User: The target is aminodeoxychorismate lyase from Clostridiales bacterium GWB2_37_7.

Target sequence: MTLDQVVILASIIEREAKWDKDRKTISAVFHNRLKKNMKLESCATVQYLLKDQKPDLTYEDLKVDSPYNTYMYAGLPIGPISSPGAKSIEAALYPDDVDYLFFFVSKDGSHIFSRTYEEHLNAQNKLK

Starting minibinder: MSLVEQIVDHIMTFFGKPIDSPEAKKEVREWVKEIDEENLSDEELYELAQKVKDELFEREKKSGKKLSKRELTREIAEILRAALEELRER

Modelled complex:
């Protein structure tokens, strides 16, 4: 990864993670998705495009046509979405060595990770 | 719930219209039986779910109308069947 790519990825991690414990695992998901040419699907990149932050994004919000929108295009957004801190930069450089491909955010702001789409759906259904 | 039924429920919820009546659940379960017999891989299921969401968005965008819960269920079934027919032809 180039320096610019590290900064861009770290800027997404900075906005995704509420807790330090999740940063390297979130980074692992993004690294794994990039390797597989999967869309990153980060709500933070969509929130960056909205003038006012929304607690719940609509599907219309997620489909805004922009090179920043990781629901629309595979790969990193065209530029950073925040000023990343040192811990987010560290996580971008040194992700956890795990094979997770999916996550969603729980009520306390922590992320729940899954290896497969089936596991992801089961985890979401278990939480209601 | 079967995996495909969970996918349908996820898509419905994503469009703000969760499946929450016994009648709607029964209808979805019947349609899903036909789909589960295809024995799809995890990657294929993910790609199908993405195709359905994209197609639903395009249909709402072109029509200018938001779909009702019943309309969403019907549209999902139609899109899934079309997508599965494409997979079988490849």
């Amino acid at each position: 990864m180039t320096l610019d790519q590290v900064v861009i990825l770290a800027s997404i991690i900075e906005r995704e993670a509420k807790w330090d414990k999740d940063r390297k695992t979130i980074s692992a998901v993004f690294h794994n998705r990039l390797k597989k040419n999967m869309k990153l699907e980060s709500c933070a990149t969509v929130q960056y495009l909205l003038k006012d932050q929304k607690p719940d994004l609509t599907y219309e919000d997620l489909k805004v046509d922009s090179p920043y929108n990781t629901y629309m295009y595979a790969g990193l957004p065209i530029g950073p979405i925040s000023s990343p801190g040192a811990k987010s930069i560290e996580a971008a450089l040194y992700p956890d060595d795990v094979d997770y491909l999916f996550f969603f955010v729980s009520k306390d702001g922590s992320h729940i990770f899954s290896r497969t789409y089936e596991e992801h759906l089961n985890a979401q259904n278990k939480l209601k | 719930m079967s995996l495909v039924e969970q996918i349908v429920d996820h898509i419905m919820t994503f469009f703000g219209k969760p499946i929450d009546s016994p009648e709607a659940k029964k209808e979805v379960r019947e349609w899903v039986k036909e789909i589960d017999e295809e024995n799809l891989s995890d990657e294929e299921l993910y790609e199908l779910a993405q195709k359905v969401k994209d197609e639903l968005f395009e249909r709402e965008k072109k029509s200018g109308k938001k779909l009702s819960k019943r309309e969403l269920t019907r549209e999902i079934a139609e899109i899934l069947r079309a997508a599965l027919e494409e997979l079988r032809e490849r």

These structures and effects are predicted by a model rather than measured, and real binding may differ.

Is K53P+D54T a predicted upgrade? The binder's Lys53 has no steady contact, while its Asp54 forms a salt bridge with target Lys63.

Model: No, a large downgrade. The binder shifts, setting Pro53 against target Tyr68 and Ile78, and the salt bridge disappears. Proline probably distorts the binder's third helix.

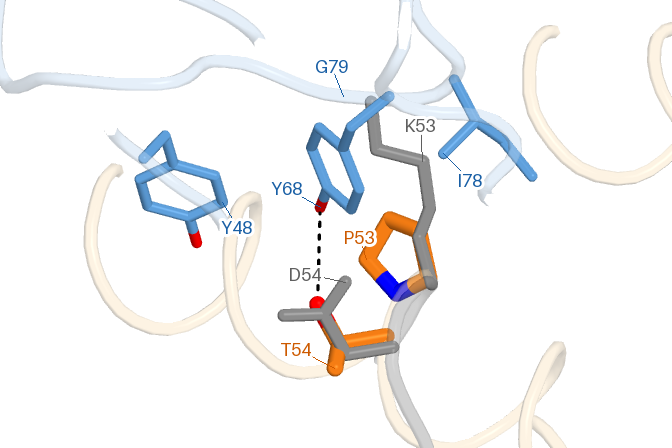
K53P+D54T near target Tyr68 and Ile78, with the old binder overlaid on the new pose: old side chains gray, new ones orange, target residues blue. The close-ups each come from a single predicted structure, whose polar contacts are dashed; only those that persist from model to model count as bonds in the text.

User: Would predicted binding be better or worse after F14Y+Y46T? Phe14 touches target Tyr59 and Leu62. Tyr46 lies against target Met38, Phe102 and Tyr117 and hydrogen-bonds to Glu41.

Model: Much worse. Tyr14 picks up a hydrogen bond to Glu41, but Thr46 only grazes the tyrosine's old neighbors. Threonine seems too short to fill that space.

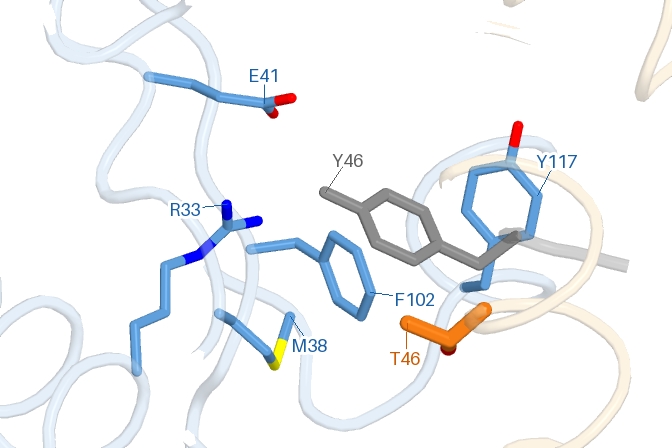
Y46T beside target Met38, Glu41, Phe102 and Tyr117.

User: Does F15M+L45A outperform the parent sequence? Phe15 rests on target Tyr59, and Leu45 brushes target Tyr117.

Model: Yes, it is predicted to, and it becomes the parent sequence. Both positions keep their partners, while binder Gln6 gains contact with target Leu121 and binder Lys66 loses its salt bridge to target Glu60. These contacts don't clearly explain the gain.

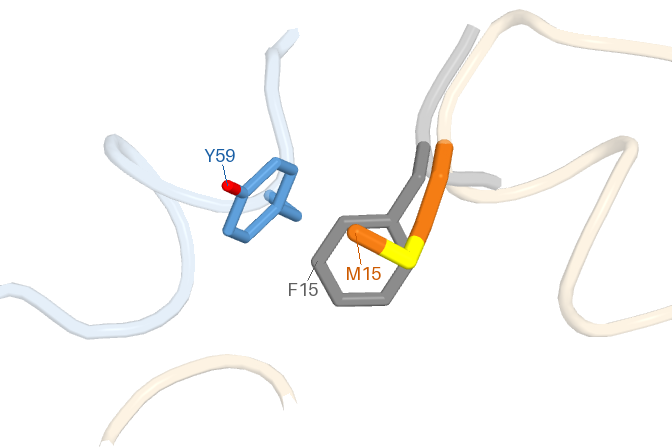
F15M beside target Tyr59.

User: Does E43R+A49S leave predicted binding unchanged? Glu43 has no stable partner, and Ala49 sits against target Tyr117.

Model: Yes, essentially unchanged in the prediction, so the parent sequence stays. Arg43 reaches target Met38 and Ser49 hydrogen-bonds to Tyr117. That bond may merely repay the cost of taking a hydroxyl out of water.

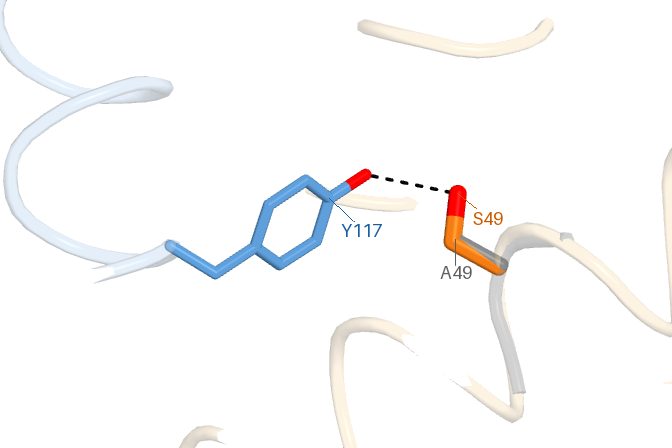
A49S beside target Tyr117.

User: Is D42G+E43R+Y46H predicted to bind more tightly? Asp42 touches target Thr116 and Tyr117 and hydrogen-bonds to the backbone of Tyr117 and Glu118. Glu43 is free, and Tyr46 sits among target Met38, Phe102 and Tyr117.

Model: No, predicted binding is far weaker, with no reliable pose. Glycine cannot make aspartate's side-chain bonds and histidine is smaller than tyrosine, so two anchors may be failing together.

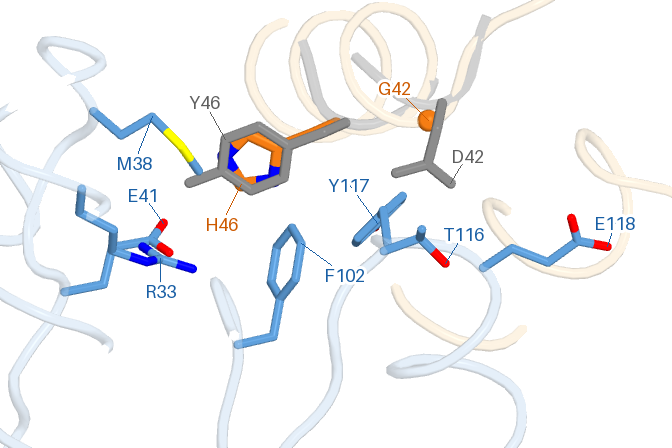
D42G and Y46H overlaid on the parent's pose, near target Met38, Phe102, Tyr117 and Glu118.

User: Is Q6M+D42E an upgrade? Gln6 touches target Leu121 and hydrogen-bonds to Asn122, while Asp42 holds the target's backbone.

Model: No, a predicted downgrade. Met6 touches both of glutamine's partners but makes no hydrogen bond. Glu42 keeps only the backbone bond to Glu118, suggesting that its extra carbon spoils the fit.

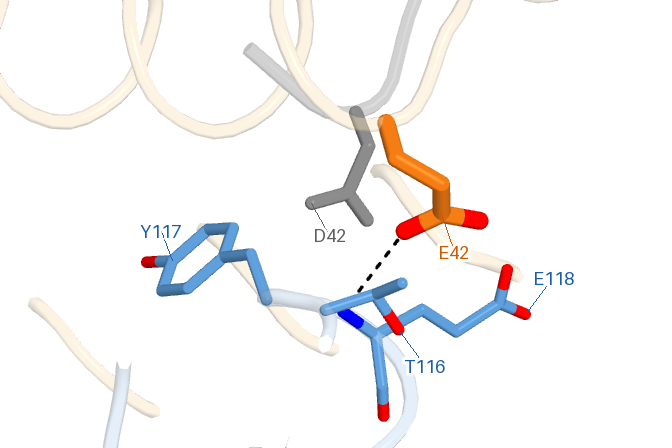
D42E beside target Thr116, Tyr117 and Glu118.

User: Would modelled binding be better or worse after Y46D+D54Y? Tyr46 bonds to target Glu41, and Asp54 pairs with target Lys63.

Model: Far worse, by prediction, and the binder's placement becomes uncertain. In the parent's pose, Asp46 would put a negative charge among greasy side chains and near Glu41, while Tyr54 could form no salt bridge.

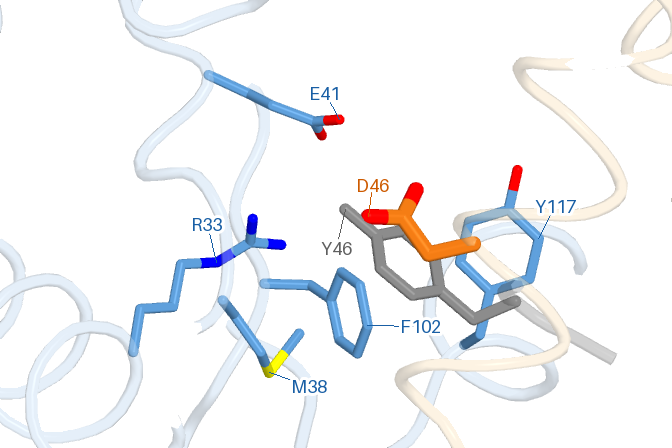
Y46D with target Met38, Glu41, Phe102 and Tyr117.

User: Does T13E+D42Y+A49V outperform the parent sequence? Thr13 grazes target Lys128, Asp42 bonds to the target's backbone, and Ala49 contacts target Tyr117.

Model: No, it is expected to underperform. Glu13 gains a salt bridge to Lys128, but Val49 hardly meets Tyr117. Tyr42 lies along target Tyr117, Glu118 and Leu121 without the backbone bonds, a loss that may outweigh the new bridge.

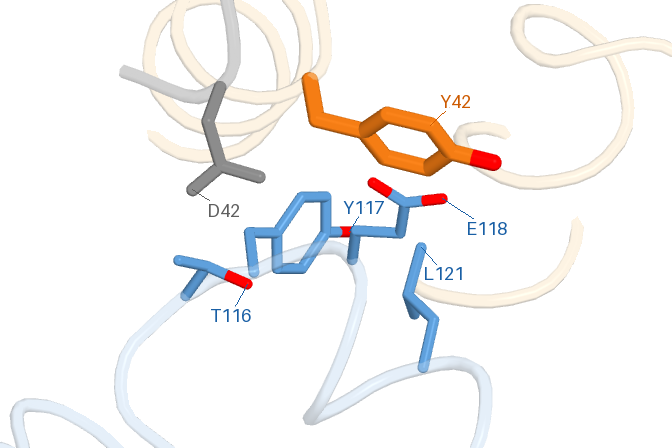
D42Y beside target Tyr117, Glu118 and Leu121.

User: Does Y46I+F57L leave computed binding unchanged? Tyr46 bonds to target Glu41, and Phe57 covers target Tyr59, Glu60 and Lys63.

Model: No, predicted binding drops sharply. Ile46 keeps the nonpolar contacts, but both it and binder Gln50 lack the former hydrogen bonds to Glu41. Leu57 no longer reaches Glu60. Hydrophobicity alone seems insufficient.

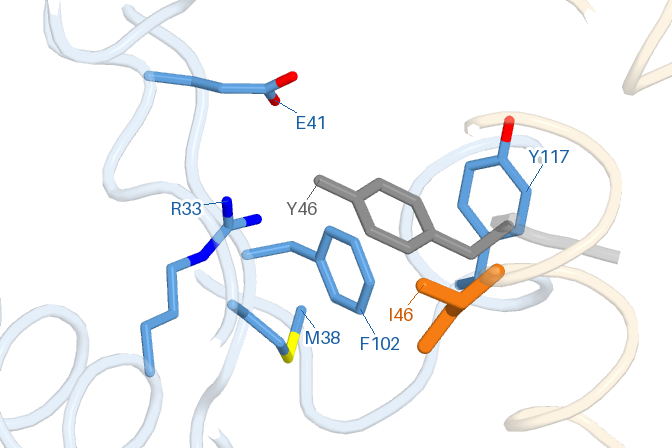
Y46I beside target Met38, Glu41, Phe102 and Tyr117.

User: Is I7R+F14W expected to bind more tightly? Ile7 leans on target Tyr117, and Phe14 on target Tyr59 and Leu62.

Model: No, binding is predicted to be much weaker, and no dependable pose emerges. Arginine's charge or tryptophan's bulk could disrupt these nonpolar contacts.

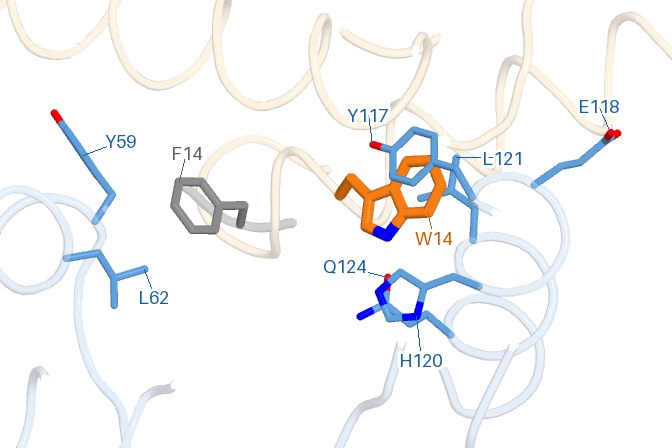
F14W overlaid on the parent's pose, with target Tyr59, Leu62, Tyr117 and Leu121.

User: Is Y46F+D54Y an upgrade? Tyr46's hydroxyl bonds to target Glu41, and Asp54 bridges to target Lys63.

Model: No, a large predicted downgrade. Phe46 preserves the ring's packing, and Tyr54 just brushes target Lys39. Both polar links vanish, which suggests that at least one matters greatly.

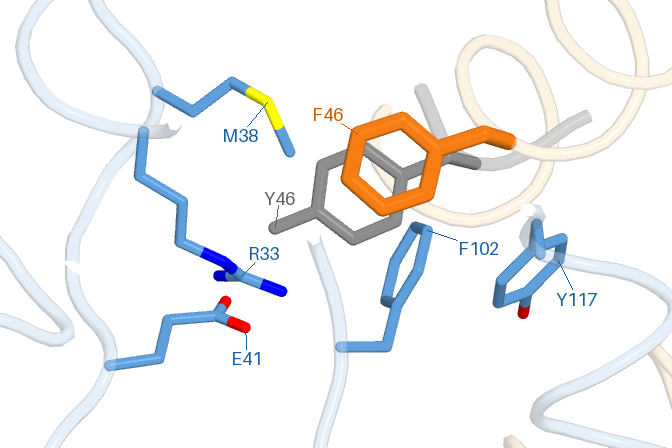
Y46F beside target Met38, Glu41, Phe102 and Tyr117.

User: Would predicted binding be better or worse after M15L+F57L? Both old residues touch target Tyr59, and Phe57 also meets Glu60 and Lys63.

Model: Worse, the model suggests. Both leucines still touch Tyr59, and Leu57 keeps Lys63 but not Glu60. A flat ring may cover this surface better.

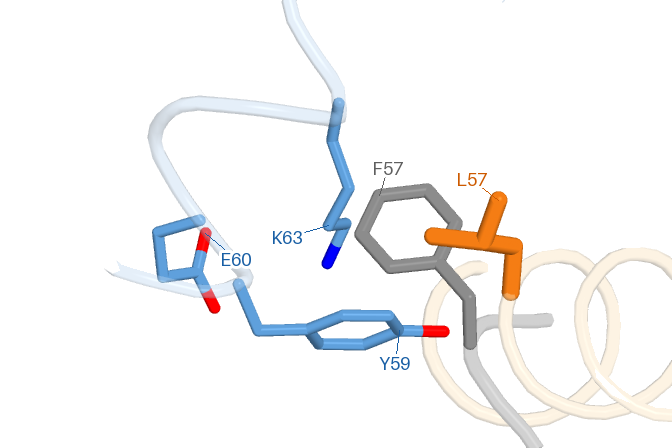
F57L beside target Tyr59, Glu60 and Lys63.

User: Does I7L+Q50F outperform the parent sequence? Ile7 contacts target Tyr117, and Gln50 hydrogen-bonds to target Glu41.

Model: No, it is predicted to underperform badly, without a trustworthy pose. Phenylalanine cannot donate that hydrogen bond and may crowd Glu41, though leucine's different branching could also contribute.

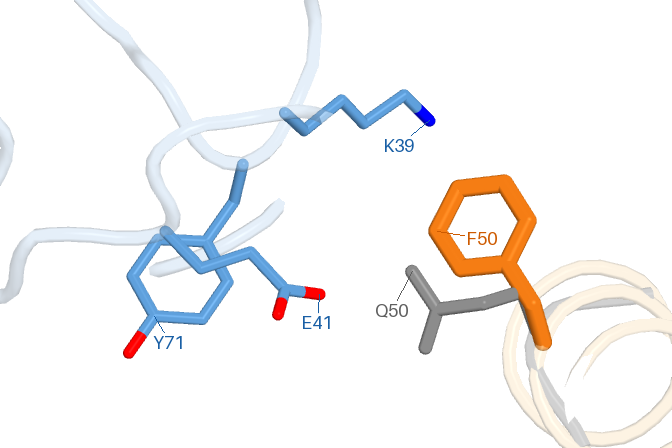
Q50F overlaid on the parent's pose, near target Lys39, Glu41 and Tyr71.

User: Is I7V+Y46L expected to leave binding unchanged? Both old residues touch target Tyr117, and Tyr46 also engages Met38, Glu41 and Phe102.

Model: No, predicted binding goes down. Val7 scarcely reaches Tyr117, and Leu46 loses Met38 and Glu41. The smaller side chains probably leave gaps.

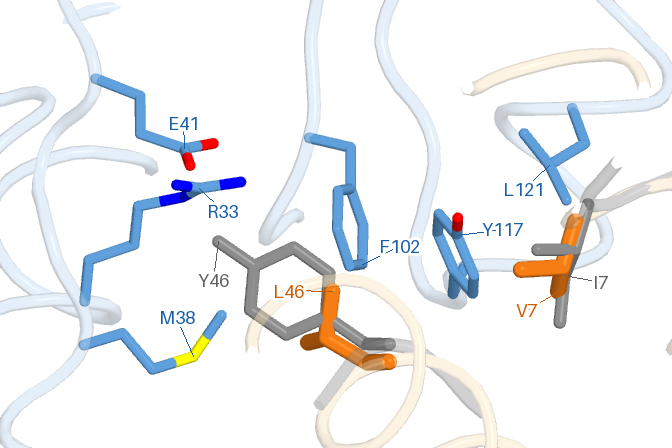
I7V+Y46L near target Met38, Glu41, Phe102 and Tyr117.

User: Is Q6L+H10D predicted to bind more tightly? Gln6 and His10 both touch target Leu121, and Gln6 hydrogen-bonds to Asn122.

Model: Yes, it is, and this mutant becomes the parent sequence. Both positions keep Leu121. The Asn122 bond goes, but Asp10 hydrogen-bonds to target Tyr117, binder Ala45 settles against that ring, and binder Lys66 regains target Glu60. Leucine plausibly suits the greasy Leu121, and aspartate the tyrosine hydroxyl, though their contributions can't be separated.

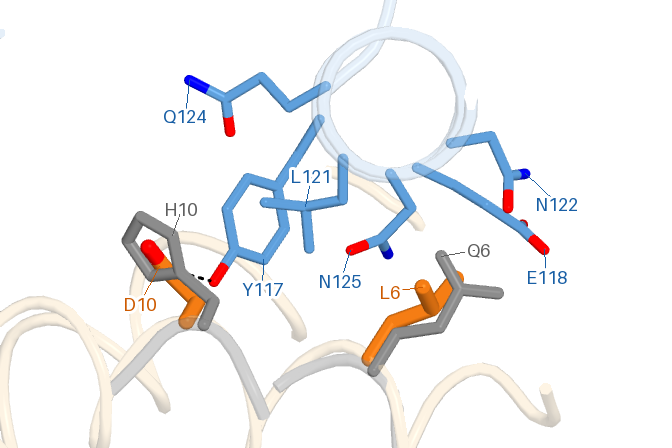
Q6L+H10D beside target Tyr117, Leu121 and Asn122.

User: Is F14Y+F57Y+T73I an upgrade? Phe14 touches target Tyr59 and Leu62, Phe57 touches target Tyr59, Glu60 and Lys63, and Thr73 has no steady contact.

Model: Yes, a predicted upgrade, and it is carried forward. Tyr14 keeps both partners, Tyr57 keeps Tyr59 and Lys63, and Ile73 stays off the target. The contacts leave the gain unexplained. Still, F14Y is tolerable here, pointing toward Y46T as the problem in their earlier pairing.

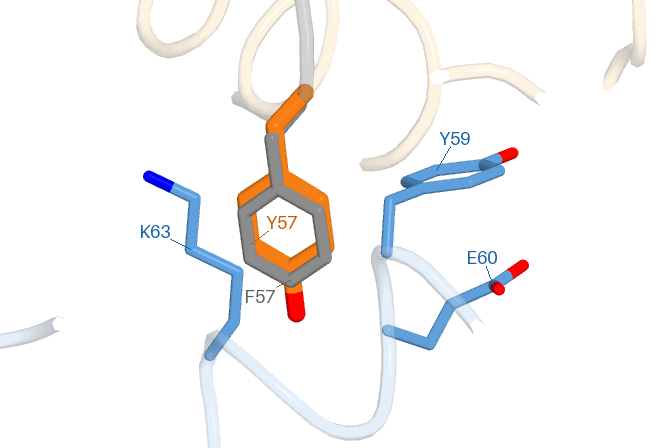
F57Y beside target Tyr59, Glu60 and Lys63.

User: Would computed binding be better or worse after L3V+L67P? Leu3 touches target Glu118, while Leu67, in a binder loop, has no regular partner.

Model: Worse, as modelled. Val3 still touches Glu118, but binder Lys66 loses a hydrogen bond to target Tyr59. The neighboring proline may reshape the loop.

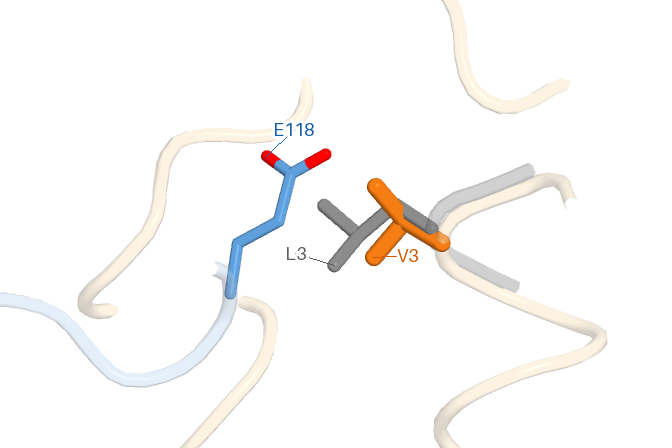
L3V beside target Glu118.

User: Which design is best overall?

Model: The one carrying Q6L+H10D+F14Y+F15M+L45A+F57Y+T73I. It has a confidently modelled interface and is predicted to bind far better than the start.

Final sequence: MSLVELIVDDIMTYMGKPIDSPEAKKEVREWVKEIDEENLSDEEAYELAQKVKDELYEREKKSGKKLSKRELIREIAEILRAALEELRER

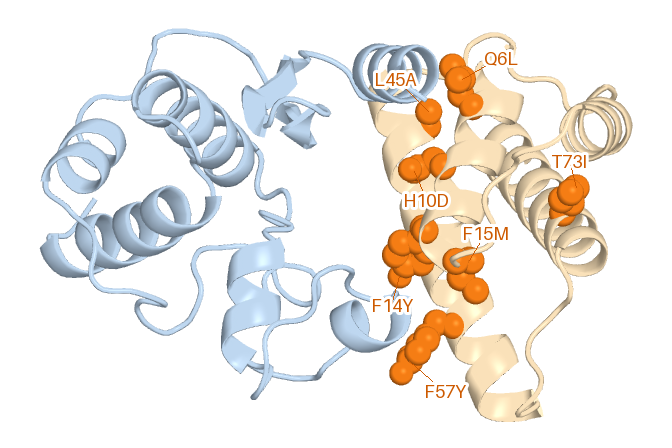
The final complex, with the target pale blue, the binder pale orange and the substituted side chains as orange spheres.

User: What does this target want from a binder?

Model: The predictions favor coverage of two patches. Around target Tyr117, they favor binder Tyr46, with its ring against Met38, Phe102 and Tyr117 and its hydroxyl bonded to Glu41. Gln50 also bonds to Glu41, and the short Asp42 holds the target's backbone. Small residues fit binder positions 45 and 49, while Leu6 meets target Leu121 and Asp10 bonds to Tyr117.

Around target Tyr59, they favor aromatic rings at binder positions 14 and 57 and methionine at 15, with Asp54 and Lys66 pairing with target Lys63 and Glu60.

They disfavor proline at binder position 53 and replacing Ile7, Asp42, Tyr46, Gln50 or Asp54. Every mutant combines substitutions, however, so each single-position preference remains an inference.